User: What is the target, and where does the nanobody sit on it?

Advisor: It is a phage tail assembly protein from Paenibacillus, possibly a single domain of it. The site is a mainly helical surface plus the strand at the start of the chain. All structures and binding effects here are computed rather than measured, and may be mistaken.

User: Here are the sequences, numbered sequentially rather than by an antibody scheme.

Target: MEIKLVIDKKEKTFTVPFVSARMLRKSVEFSKTRNTSDLSPEDLDEMADYTVDLFGAQFTRDNVYDGLSSHEFIPTVMYLMNAAVSKVNDDAGGNEDPNVRARA

Starting nanobody: QVQLQESGGGLVQPGGSLRLSCAASGRTSNSVAMSWFRQAPGKEREFVAVAFGLLGMKFYADSVQGRFTVSRDDAKNTVYLQMNSLKPEDTAVYYCAISEVRSHFSYYDYWGQGTQVTVSA

The first variant carries N30Y in CDR1 and S106I in CDR3. N30 grazes target K87, and S106 has no stable contact. Would swapping to it improve our hit?

Advisor: No, it is predicted to be a lateral change, so the starting design stays. I106 rests against target P75, T76 and Y79, while Y30 only brushes target S86. The pose shifts and other contacts come and go, perhaps cancelling any benefit.

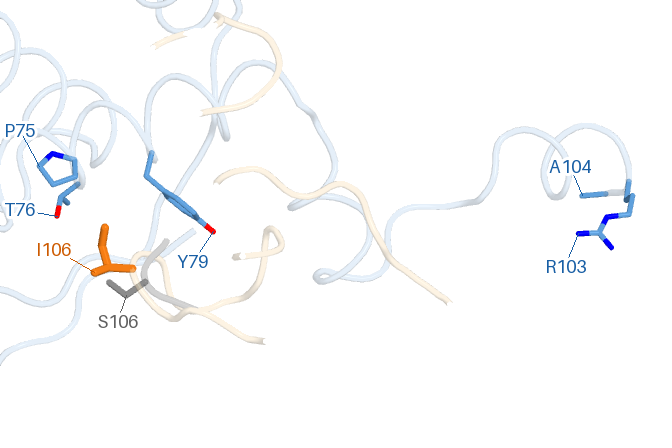
S106I beside target P75, T76 and Y79, with the old side chain gray, the new one orange and target residues blue. Throughout, dashed lines are the polar contacts of just the one model drawn; only those that persist from model to model count as bonds in the text.

User: L54 in CDR2 lies against target V85 and S86, and the backbone of S103 in CDR3 hydrogen-bonds to target Y79. Should L54Y with S103G bind worse?

Advisor: No, it should bind better, and both mutations carry forward. Y54 and G103 keep those contacts as the pose shifts. The ring may cover the helix more fully, or glycine may let CDR3 settle, but neither can be credited separately.

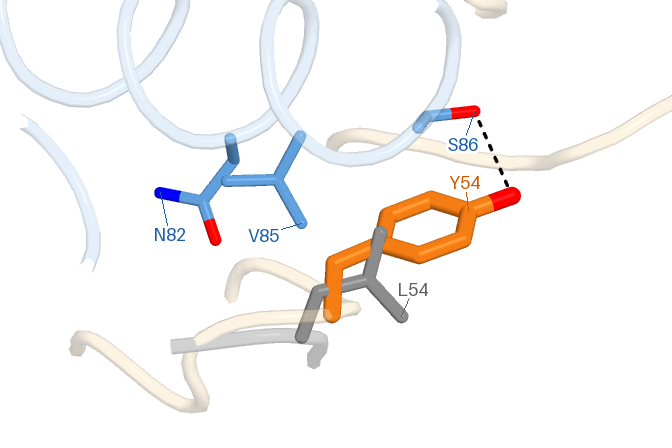
L54Y near target N82, V85 and S86.

User: L55 nestles among target S27, V28, S31, M81, N82 and V85, and its backbone bonds to N82. The backbone of E100 bonds to target Y79. I only have budget for improvements. Does L55S with E100L qualify?

Advisor: It doesn't; predicted binding falls sharply, and no reliable pose emerges. Small, polar serine probably leaves a largely hydrophobic pocket unfilled, though E100L may contribute.

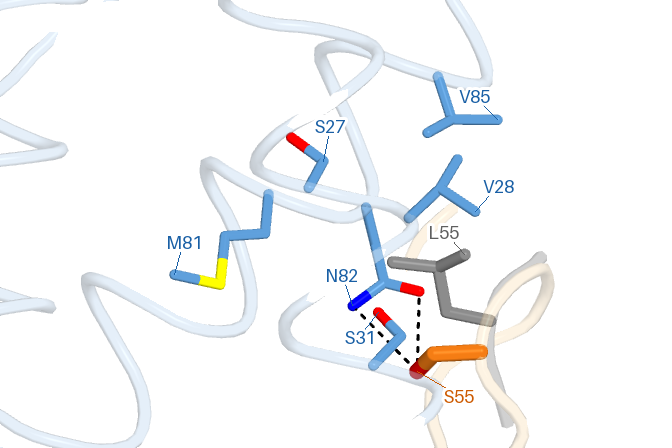
L55S with target S27, V28, S31, M81, N82 and V85.

User: F59 in CDR2 covers target I74, P75 and M78, and G103 has its backbone bond to target Y79. Is F59V with G103K a gain or a loss?

Advisor: Seemingly a loss in predicted binding. K103 adds packing and a backbone bond with target E2, but V59 no longer reaches target I74. The pose also shifts, taking binder L55 off target M81. Lost hydrophobic packing may outweigh the additions.

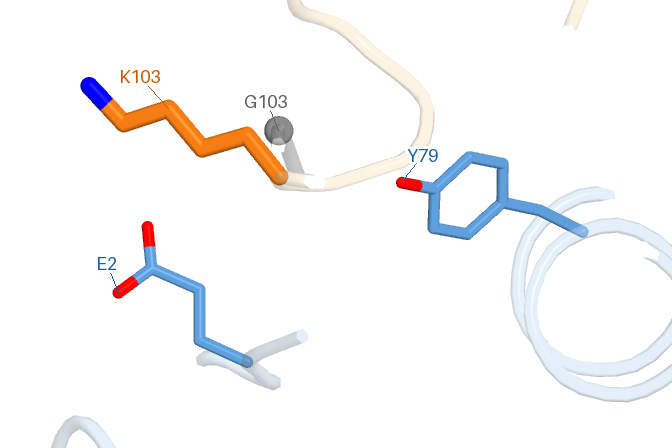
G103K beside target E2 and Y79.

User: Now L55N with Y107R. L55 fills the pocket between the target's helices, and Y107 in CDR3 has no lasting contact. Would this swap improve our hit?

Advisor: No, it is a large predicted setback, with no dependable placement on the target. Asparagine is close to leucine in size but polar, which suggests the pocket needs hydrophobicity. Y107R could share the blame.

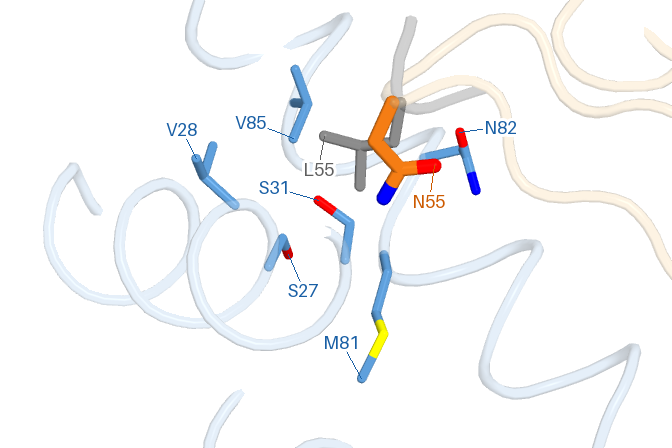
L55N laid onto the earlier design's pose, among target S27, V28, S31, M81, N82 and V85.

User: H104 in CDR3 touches target E2, I3 and K4 and bonds to the backbone of K4, while Y107 remains unengaged. Should H104A with Y107D bind worse than the best design so far?

Advisor: No, it should bind better, and both are kept. A104 still touches target E2 and K4. D107 forms a salt bridge with target K4, despite sitting near the like-charged E2, and binder G103 gains a backbone bond with E2. The smaller alanine may let the loop approach the strand, though the two effects aren't separated.

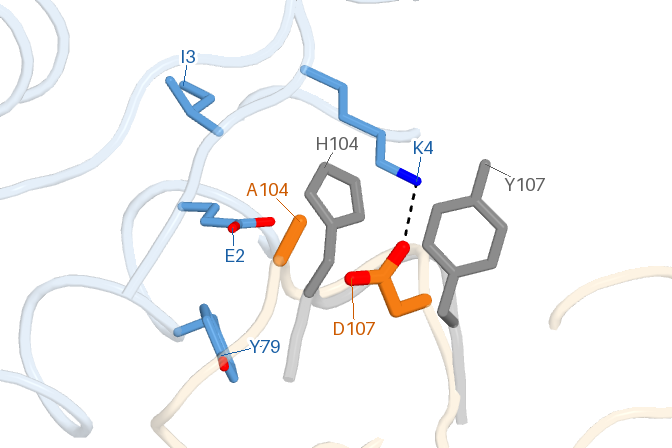
H104A and Y107D near target E2, I3, K4 and Y79.

User: A104 sits against target E2 and K4, and F105 against target P75, T76 and Y79. Does A104K with F105L qualify for my budget?

Advisor: It doesn't; predicted binding goes down. K104 makes a salt bridge with target E2 but also approaches the positive K4, and L105 loses target T76. Repulsion, crowding or the missing ring could each be responsible.

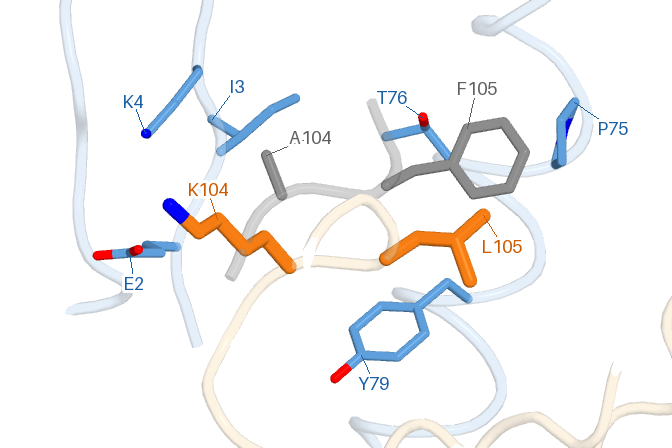
A104K and F105L with target E2, K4, P75, T76 and Y79.

User: And A104L alone, replacing that alanine against target E2 and K4: gain or loss?

Advisor: A loss, by the prediction. L104 touches only target E2, and binder G103 loses its backbone bond with that residue. As the sole mutation, it suggests that bulk here pushes CDR3 off the strand.

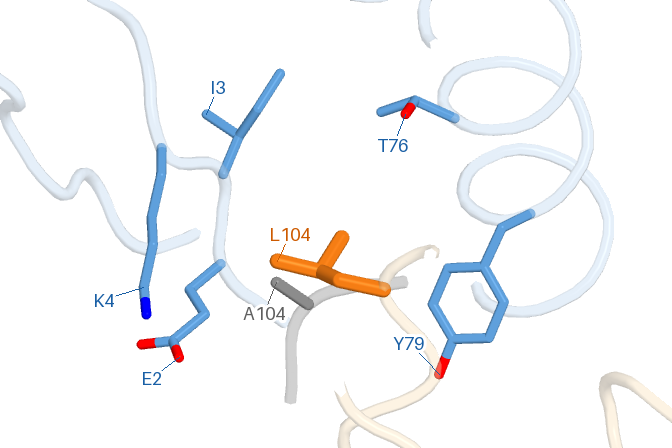
A104L near target E2, I3 and K4.

User: S29 in CDR1 skims target D90, and F52 in CDR2 lies across target P75, M78, Y79 and N82. Would moving to S29R with F52L be an improvement?

Advisor: No, a severe setback is predicted, and the complex has no convincing pose. Leucine probably cannot replace the broad ring on this helix, although the arginine's effect is unknown.

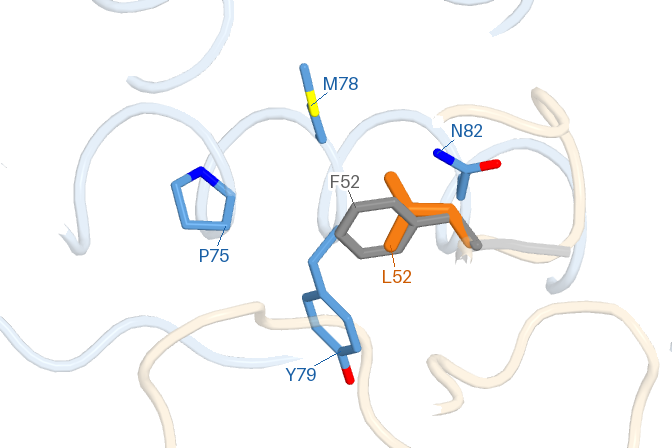
F52L placed on the earlier design's pose, beside target P75, M78, Y79 and N82.

User: What about F52K with Y54Q? F52 covers that same patch, while Y54 touches target V85 and S86 and hydrogen-bonds to target D90. Should this bind worse?

Advisor: Yes, it is expected to bind far worse, and its position on the target is unresolved. Two aromatic rings give way to flexible polar side chains, likely removing much of CDR2's packing.

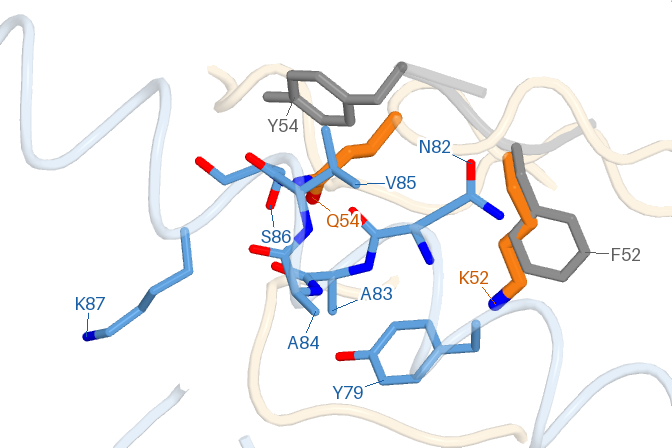
F52K and Y54Q overlaid on the earlier design's pose, near target Y79, N82, V85 and S86.

User: The backbone of G103 bonds to both target E2 and Y79. Does G103N make the cut?

Advisor: It doesn't; computed binding drops. N103 keeps the bond to Y79 but loses the one to E2, and binder S99 and V101 slip off target Y79 and A83. Glycine probably permits a loop shape that side chains disturb.

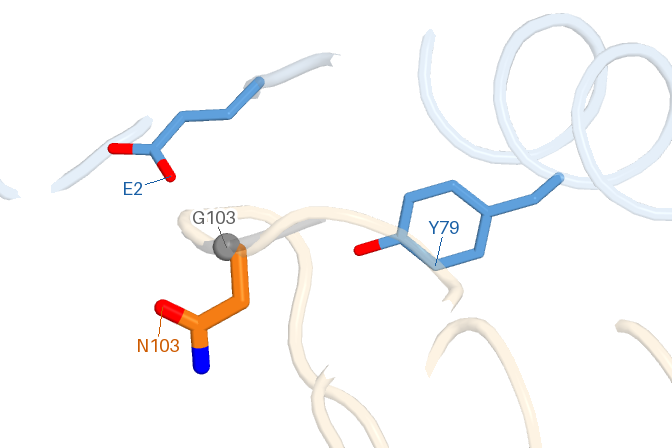
G103N with target E2 and Y79.

User: G53 in CDR2 only just reaches target N82. Is G53R a gain or a loss?

Advisor: Seemingly a gain in predicted binding, and it joins the best design so far. R53 itself still only grazes target N82. Binder Y54 now packs against N82 and takes over the backbone bond from L55. The benefit may come from a subtle loop rearrangement, since the arginine's own contacts don't explain it.

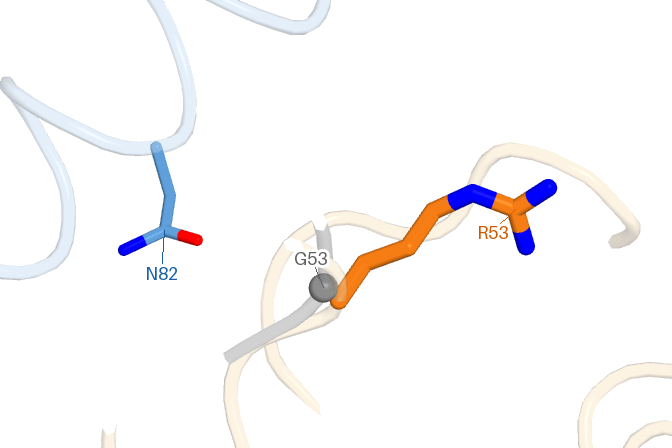
G53R beside target N82.

User: In CDR3, S99 touches target Y79, and R102 makes a backbone bond with target M1. Would S99E with R102G improve our hit?

Advisor: No, the prediction is a setback. E99 keeps its contact, but G102 loses the bond to M1, and binder G103 loses its bond to target E2. Two consecutive glycines may be too flexible to stay paired with the strand, and the added negative charge could also matter.

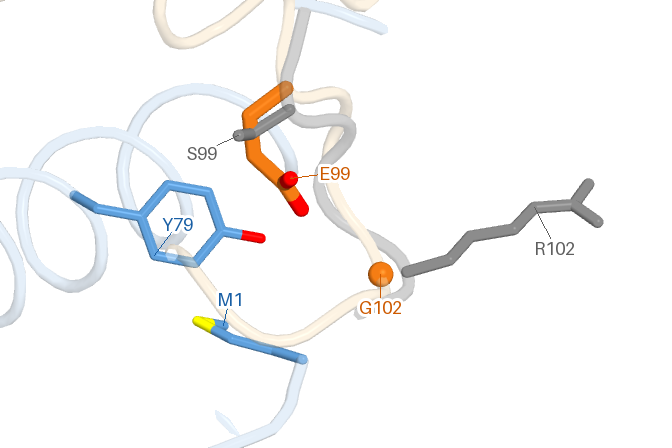
R102G and S99E near target M1 and Y79.

User: L55 occupies its pocket, and G103 bonds to target E2 and Y79. Should L55W with G103D bind worse?

Advisor: Yes, much worse in the model. W55 touches the same target residues as leucine, though it may crowd them. D103 loses both backbone bonds, and binder R102 loses its bond to target M1. An acid near target E2 plausibly unsettles the loop, so tryptophan cannot be blamed alone.

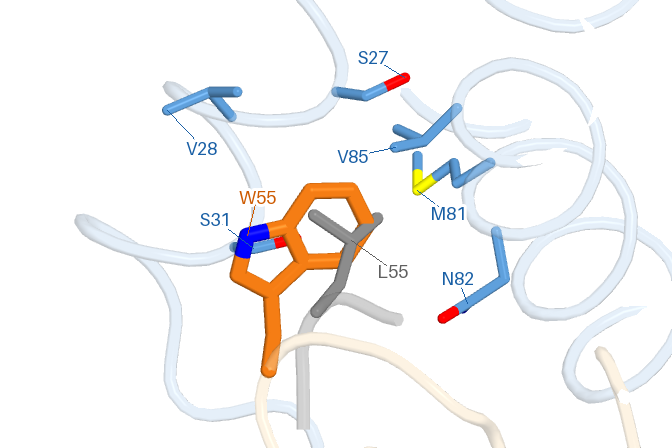
L55W among target S27, V28, S31, M81, N82 and V85.

User: M57 in CDR2 contacts target S31 and M78, and F105 contacts target P75, T76 and Y79. Is M57I with F105Y worth my budget?

Advisor: It isn't; predicted binding falls steeply. Both new residues keep the same partners, so the contacts hardly explain it. Isoleucine's branching or a poorly accommodated tyrosine hydroxyl might be the cause.

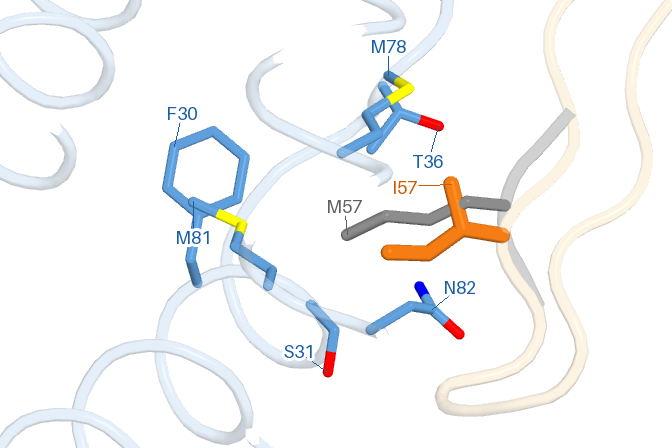
M57I near target S31, T36 and M78.

User: Again M57 starts against target S31 and M78, while V101 touches target A83 and has a backbone bond with target M1. Is M57Y with V101Y a gain or a loss?

Advisor: Seemingly a heavy loss in predicted binding. Y57 additionally reaches target T36 and M81, and Y101 reaches target S86, but the bond to M1 disappears. The rings may fit less well than the residues they replace, despite touching more.

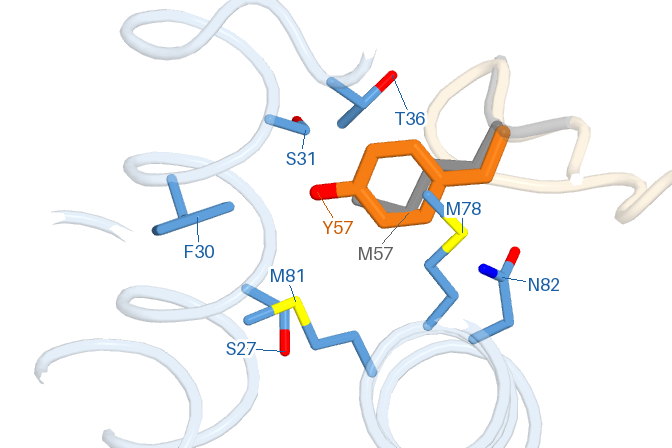
M57Y beside target S31, T36, M78 and M81.

User: Which design is best overall?

Advisor: The one carrying G53R, L54Y, S103G, H104A and Y107D. It is predicted to bind far better than the start, with a confidently modelled interface.

Final nanobody: QVQLQESGGGLVQPGGSLRLSCAASGRTSNSVAMSWFRQAPGKEREFVAVAFRYLGMKFYADSVQGRFTVSRDDAKNTVYLQMNSLKPEDTAVYYCAISEVRGAFSDYDYWGQGTQVTVSA

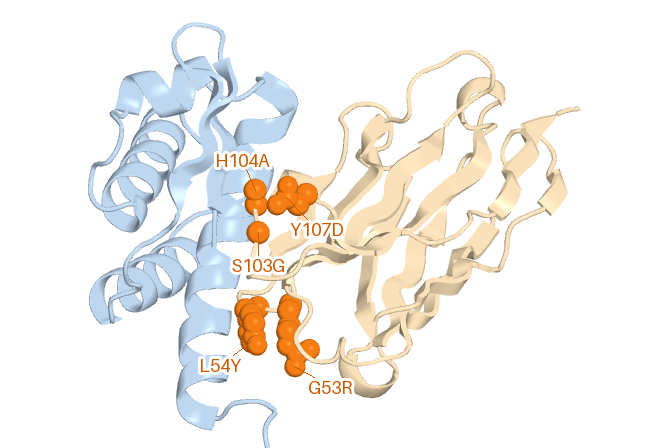
The whole final complex, with the target pale blue, the binder pale orange and side chains that differ from the start as orange spheres.

User: So what does this target want from a binder?

Advisor: On the helices, the predictions favor well-fitted hydrophobic packing: binder L55 in the pocket by target V28, M81 and V85, flexible M57 against target M78, and aromatic rings at binder 52, 54, 59 and 105. Arginine at binder 53 seems to help indirectly.

At the strand, they favor CDR3 backbone bonds from binder 101–103 to target M1 and E2, with glycine at 103, small alanine at 104, and aspartate at 107 facing target K4.

They disfavor side chains at binder 103 and bulk at 104, each tested alone. Polar residues at binder 55, losing the ring at 52 and replacing M57 also look best avoided, though those were only tried alongside other mutations.